# Swapping side chains on a minibinder for UPF0250 protein DKW60_18310

The target was UPF0250 protein DKW60_18310, from Pseudomonadota.

Target sequence: MSEEQESLIDFPCDFMIKAMGKTDSDFHQNVVEIGHRHDPKFDVTRIVARESKNGTYTSLSVTVYAESKPHLDKIYQDLFDNEHVLWAL

Starting binder: DEEFEELMEMFLEEIVEVIMSETEVEAQKIYFEQIERAIRMFISRISSLLGEKSRPEVMRFIPLARRLLRDIRRRIEEEEEEEQQ

Every structure and binding outcome here comes from computation, and none was measured.

## E6R and E14P

Both swaps fell in the binder's first helix. E6 had hydrogen-bonded to the target's S52–T56 loop, while E14 had formed salt bridges with target K18 and R50.

Together, the swaps were predicted to compromise binding severely. The mutant could not be placed reliably on the target. Arginine reverses a charge and proline disrupts helices, so either could have been responsible.

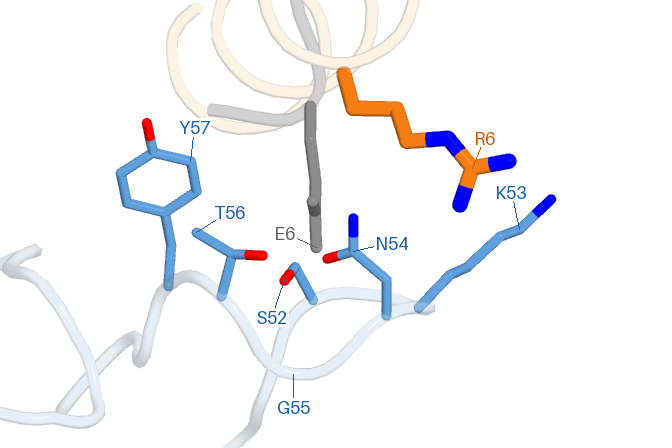
E6R beside target residues S52 to Y57, with the old side chain in gray, the new one in orange and the target in blue. Throughout, dashed lines are the polar contacts of just the one model drawn; some don't hold up in repeat predictions, and the text doesn't count them.

## I30W

I30, in the binder's second helix, had rested against target I9.

In the I30W variant, the modelled interaction was essentially preserved, and the starting binder remained the working design. Tryptophan reached target F15 and Y76 and hydrogen-bonded to Q5. There seemed to be room for a large ring, but little reward for it.

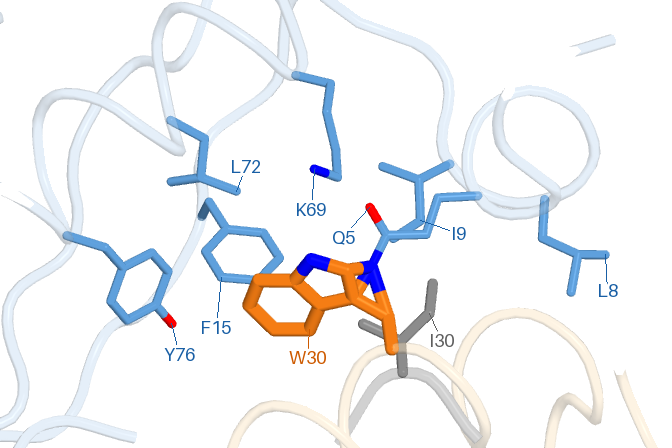
I30W with target Q5, I9, F15 and Y76.

## L7M and M41Q

Binder L7, in the first helix, had touched target Y57 and W87. M41, in the second, had leaned on target F80.

Modelled with the target, this mutant looked like a stronger binder and became the working design. M7 lay against target M20 and Y57, while Q41 stayed beside F80 and hydrogen-bonded to its backbone. Methionine's flexibility or glutamine's polar tip may have helped, but neither swap was tried alone.

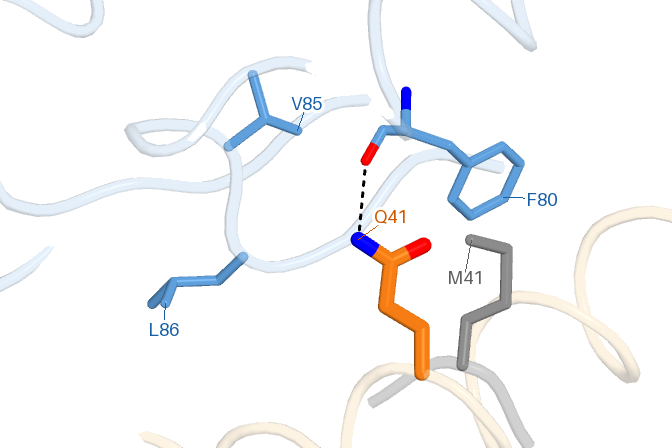
M41Q with target F80, V85 and L86.

## E6H, Q34I and Q41A

Binder E6 had gripped the target's S52–T56 loop, Q34 had touched target Y76 and L89, and Q41 had bonded to the F80 backbone.

The mutant showed far poorer predicted binding and was dropped. The binder shifted on the target, leaving H6 without a lasting partner. I34 met target F15 and Y76, and A41 touched F80 without the bond. Losing hydrogen bonds on both helices plausibly loosened the fit.

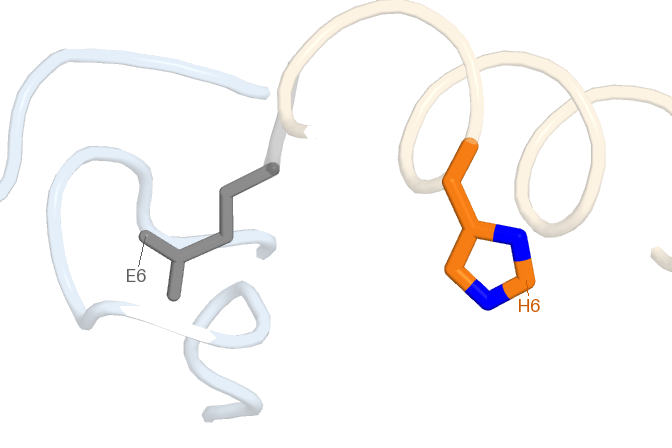
E6H, with the old binder laid onto the new pose and no target residue close enough to draw.

## E24N

E24, in the loop between the binder's helices, had touched target L8.

Predicted binding moved neither up nor down appreciably, so the working design kept E24. Asparagine made no consistent contact, and the salt bridge from binder E17 to target R50 disappeared. Neither interaction seemed to matter much.

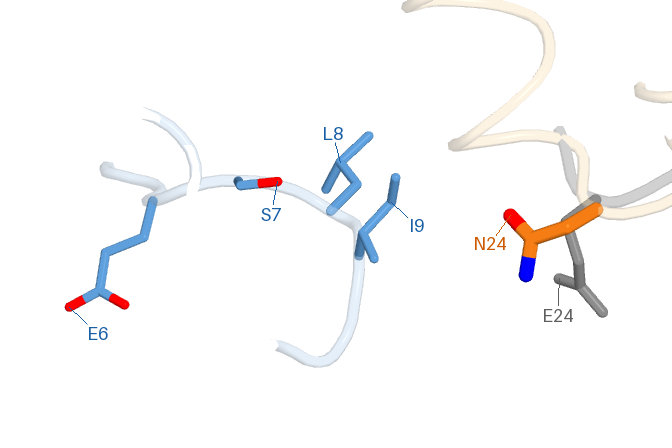
E24N near target E6, S7, L8 and I9.

## M10F, E26D and E36Q

Binder M10 had lain across target M20, R50 to S52, Y57 and S59. E26 and E36, in the second helix, had no regular target partners.

With these swaps, the binder ended up with better predicted binding, and all three entered the working design. F10 covered the same patch plus target T58, D26 reached target L8 and I9, and Q36 stayed uninvolved. A flat ring plausibly suited that broad strand surface, though the credit could not be divided.

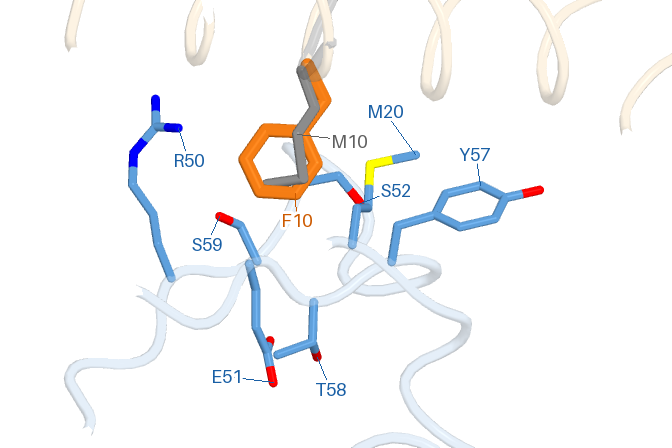
M10F with target M20, R50, E51, S52, Y57, T58 and S59.

## D1H

D1, the binder's first residue, had made no persistent contact with the target.

The model suggested that D1H would impair binding, and it was set aside. Histidine found no partner either, and binder Q41 even gained contacts with target V85 and W87. The contacts did not explain the decline.

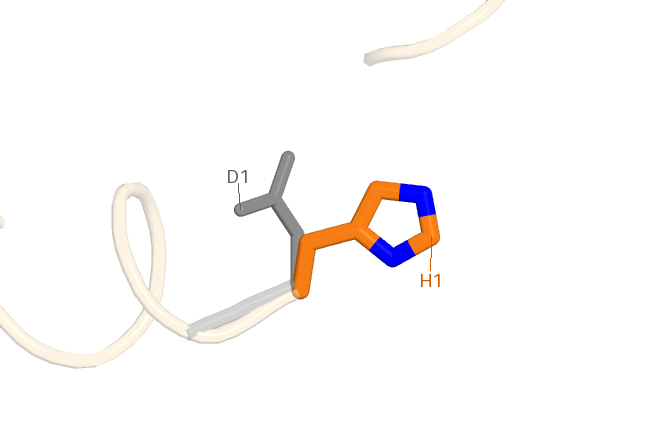
D1H, with no target residue close enough to draw.

## I15L

Binder I15, in the first helix, had only grazed target L89.

In the I15L variant, the predicted interaction was weakened, so isoleucine stayed. Leucine sat more firmly against L89, but binder Y31 lost touch with the side of target M16. The differently branched side chain may have disturbed its neighbours.

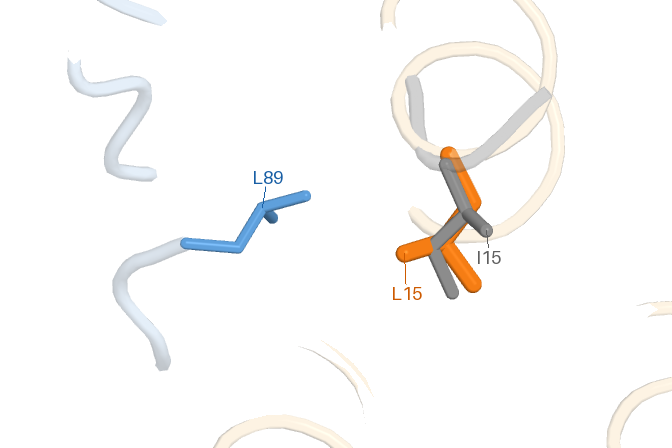
I15L beside target L89.

## I30Y, Y31W and R45Y

Along the binder's second helix, I30 had touched target I9, F15 and K69. Y31 had met F15, M16 and L89, bonding to the M16 backbone. R45 had hydrogen-bonded to the target backbone at F80, N82, E83 and V85.

In the modelled complex, this was a much weaker binder, and it was discarded. Y30 spread farther and bonded to target D73, and W31 kept the M16 bond, but Y45 merely touched target L86. Since position 30 had tolerated tryptophan, losing arginine's backbone bonds was a plausible cause, though not an isolated one.

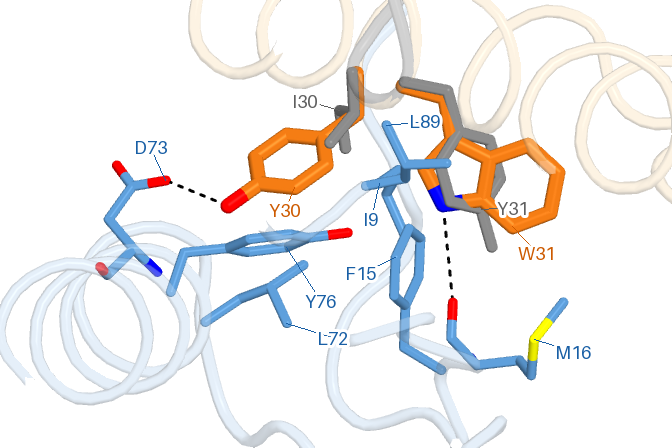
I30Y and Y31W with target I9, F15, M16, L72, D73, Y76 and L89.

## Y31R

Binder Y31 had laid its ring against target F15, M16 and L89 while bonding to the M16 backbone.

The Y31R variant showed better predicted binding and took over as the working design. Arginine kept the backbone bond without the ring's packing, and binder Q34 gained a hydrogen bond to target Y76. A flexible donor may have let the helix settle more comfortably.

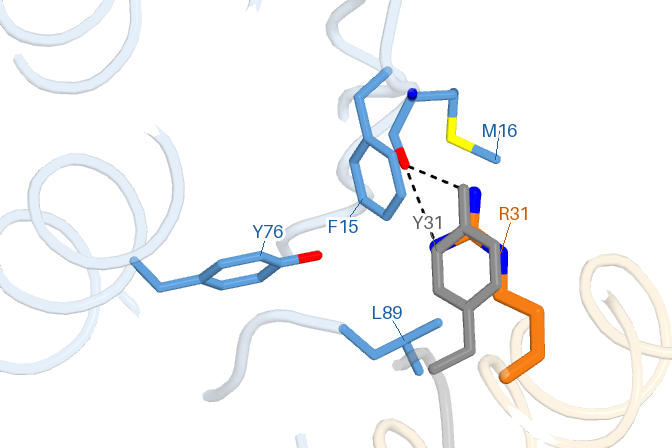
Y31R with target F15, M16, Y76 and L89.

## E3P, F10M and F42L

Binder E3 had formed a salt bridge with target K22 and touched T56 and Y57. F10 had covered the target patch around M20, and F42 had rested on target W87.

Predicted binding went sharply downward, and none of the swaps was kept. P3 lost the salt bridge, M10 no longer reached target T58, and L42 fell away from W87. Methionine had served at position 10 before, so the other losses may well have contributed.

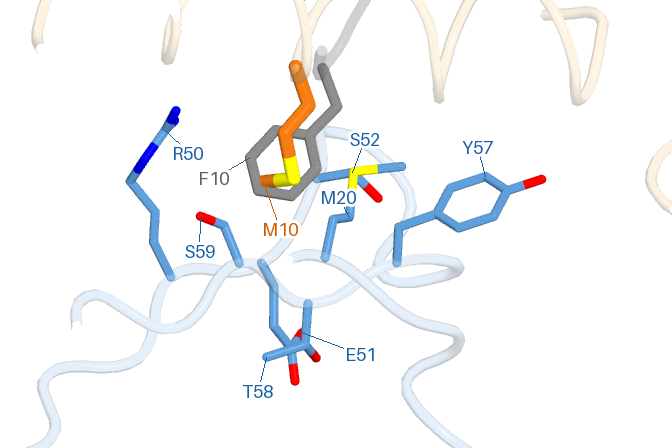
F10M with target M20, R50, E51, S52, Y57, T58 and S59.

## F11G

Binder F11, in the first helix, had pressed against target W87.

With F11G, the binder was expected to bind far worse, and F11 was retained. Glycine only skimmed target M20 and W87, and binder Q34 and R37 lost their contacts with target Y76. Removing the ring probably left a hydrophobic gap, and glycine also tends to destabilize helices.

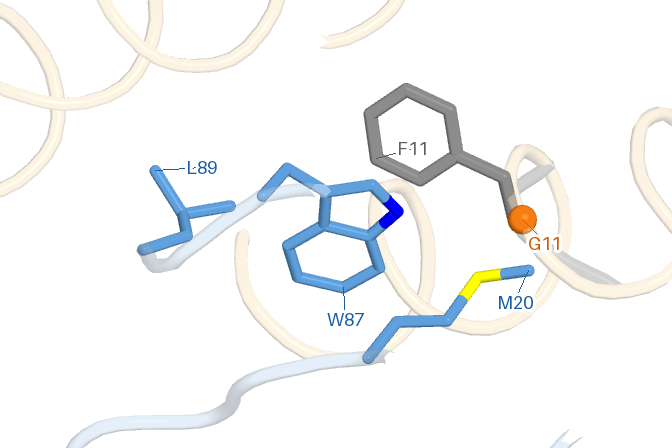
F11G with target M20, W87 and L89.

## E24N and Q34A

Binder E24 had no dependable partner in the working design, while Q34 had hydrogen-bonded to target Y76 and touched L89.

Making both swaps would probably compromise binding, the model indicated, so neither was adopted. N24 brushed target S7 to I9, and A34 touched Y76 and L89 but could not hydrogen-bond. E24N alone had been neutral in an earlier design, making the lost Y76 bond the likelier cause.

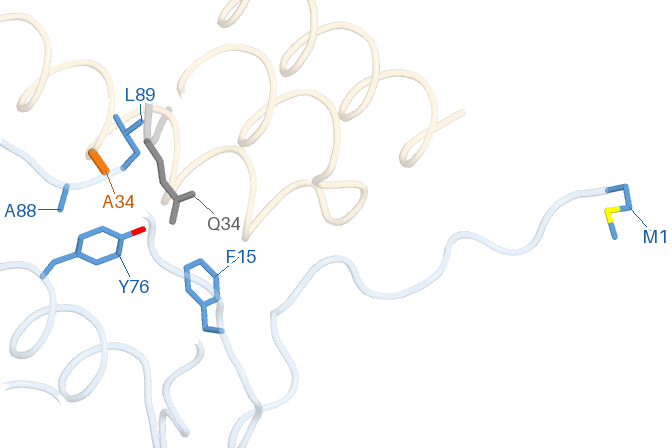
Q34A with target F15, Y76, A88 and L89.

## E24N and A38S

The same swap at the unengaged E24 was paired with one at A38, in the binder's second helix, which had nestled against target L89.

In this variant, the computed interaction was weakened, and the working design stood. N24 grazed target I9. S38 met target W87 and bonded to the A88 backbone, but the binder's Q34 and R37 contacts with target Y76 vanished. A hydroxyl may have fitted this snug, hydrophobic spot poorly.

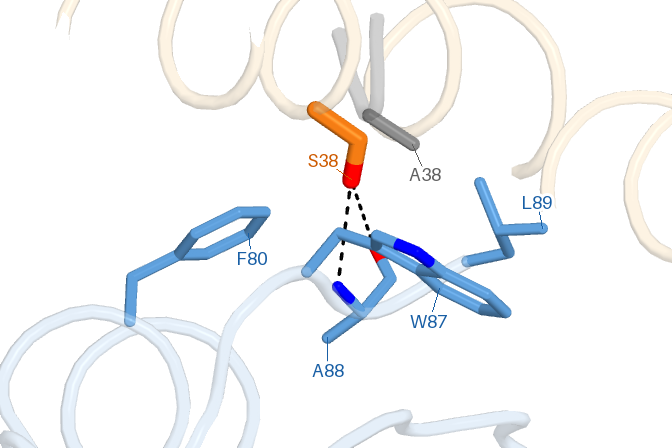
A38S with target F80, W87, A88 and L89.

## S48P

Binder S48, in the second helix, had sat clear of the target.

Modelled in the complex, S48P appeared to be a weaker binder and was not carried forward. Proline made no contact either. It may have distorted the helix about a turn beyond binder R45.

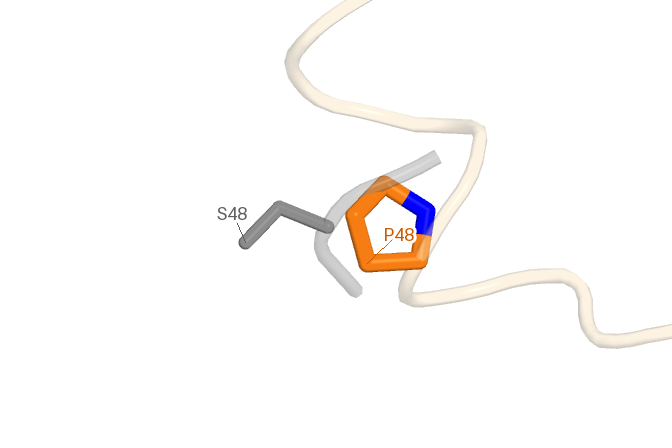
S48P, with no target residue near enough to show.

## E14Y, D26E and R45W

Binder E14 had paired with target K18 and R50 and hydrogen-bonded to S59. D26 had touched target L8, and R45 had bonded to the target backbone at F80, N82 and V85.

This mutant showed much poorer predicted binding and was left behind. Y14 bonded to the backbone of target K18 and L89, but the salt bridges were gone. E26 only brushed L8, and W45 scarcely reached target L86 and W87. Rings seemed poor substitutes for the charged anchors, though the swaps were not separated.

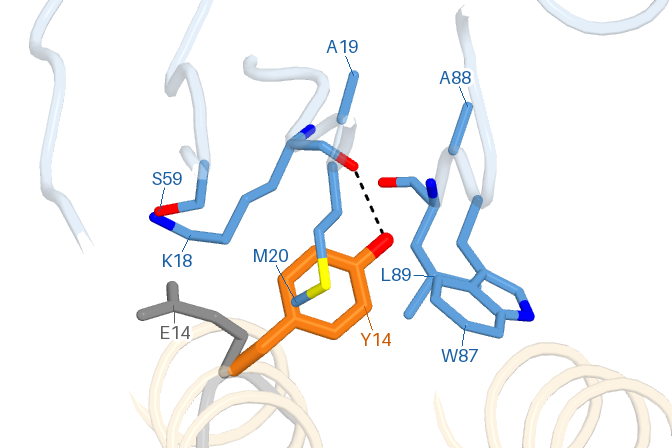
E14Y with target K18, M20, S59, W87 and L89.

## E3D and R45Q

Binder E3 had reached target K22, T56 and Y57, and R45 had held the target backbone at F80, N82 and V85.

The predicted direction of binding was downward, so both original residues stayed. D3 lost the K22 salt bridge, and Q45 kept its backbone bond only at V85. Both replacements were shorter, suggesting that reach mattered at one or both sites.

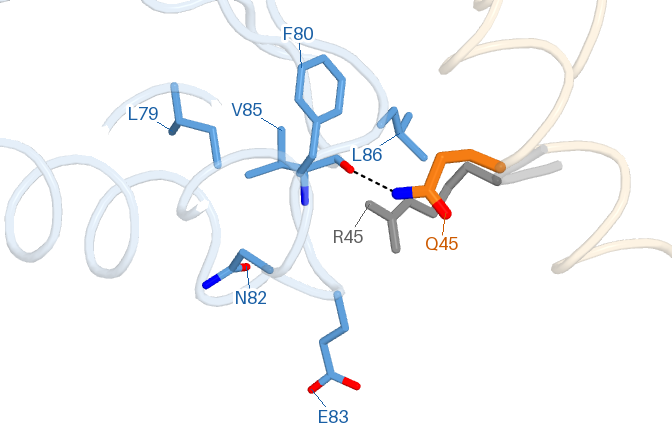
R45Q with target F80, N82, E83, V85 and L86.

## F10Y, Q41A and R45L

Binder F10 had covered the target's M20 patch. Q41 had touched target F80 and W87 and bonded to the A88 backbone, while R45 had bonded to the backbone from F80 to V85.

With these swaps, the binder ended up far worse in predicted binding, and they were not kept. Y10 added hydrogen bonds to target S59 and the R50 and E51 backbone. However, A41 lost contact and L45 only touched target L86. The missing second-helix bonds probably outweighed anything tyrosine added.

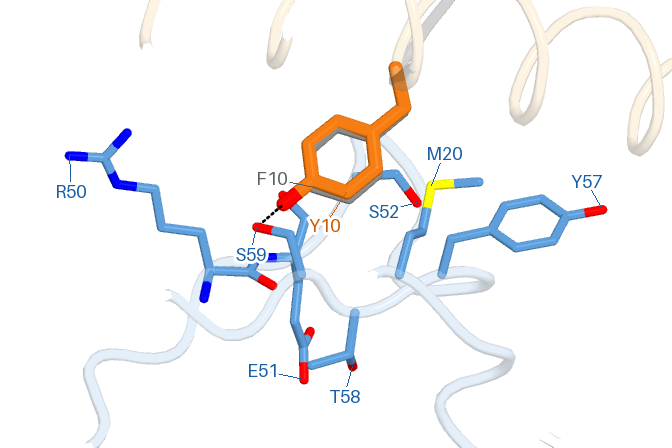
F10Y with target M20, R50, E51, S52, Y57, T58 and S59.

## The resulting design

The best design carried L7M, M10F, E26D, Y31R, E36Q and M41Q. It was predicted to bind far better than the starting binder, with a confidently modelled interface.

Final binder: DEEFEEMMEFFLEEIVEVIMSETEVDAQKIRFEQIQRAIRQFISRISSLLGEKSRPEVMRFIPLARRLLRDIRRRIEEEEEEEQQ

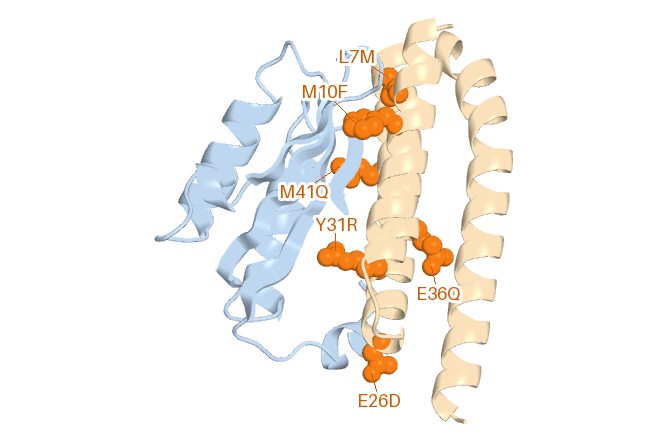
The final complex, with the target in pale blue, the binder in pale orange and side chains that differ from the start as orange spheres.

## What this target wants

On the binder's first helix, the predictions favored glutamates at 3, 6 and 14, facing the target's K22, its S52–T56 loop and its K18/R50 pair, respectively. Between them they favored hydrophobic side chains: M7 by target Y57, F10 across the M20 patch and F11 against W87.

On the second helix, they favored long hydrogen-bond donors. Binder R31, Q41 and R45 reached the target backbone, and Q34 reached target Y76. A small A38 against target L89 and an aromatic F42 against W87 completed that face. Evidence was most direct for F11 and R31, where single swaps isolated the effect.

The predictions argued against proline or glycine within the helices, and against trading polar anchors for shorter or bulkier side chains. Every mutant that replaced E6, E14 or R45 fared worse, though always alongside other swaps. Extra contact was not enough in itself, as I30W and I15L showed, and even positions away from the target, such as binder D1 and S48, were not free to change.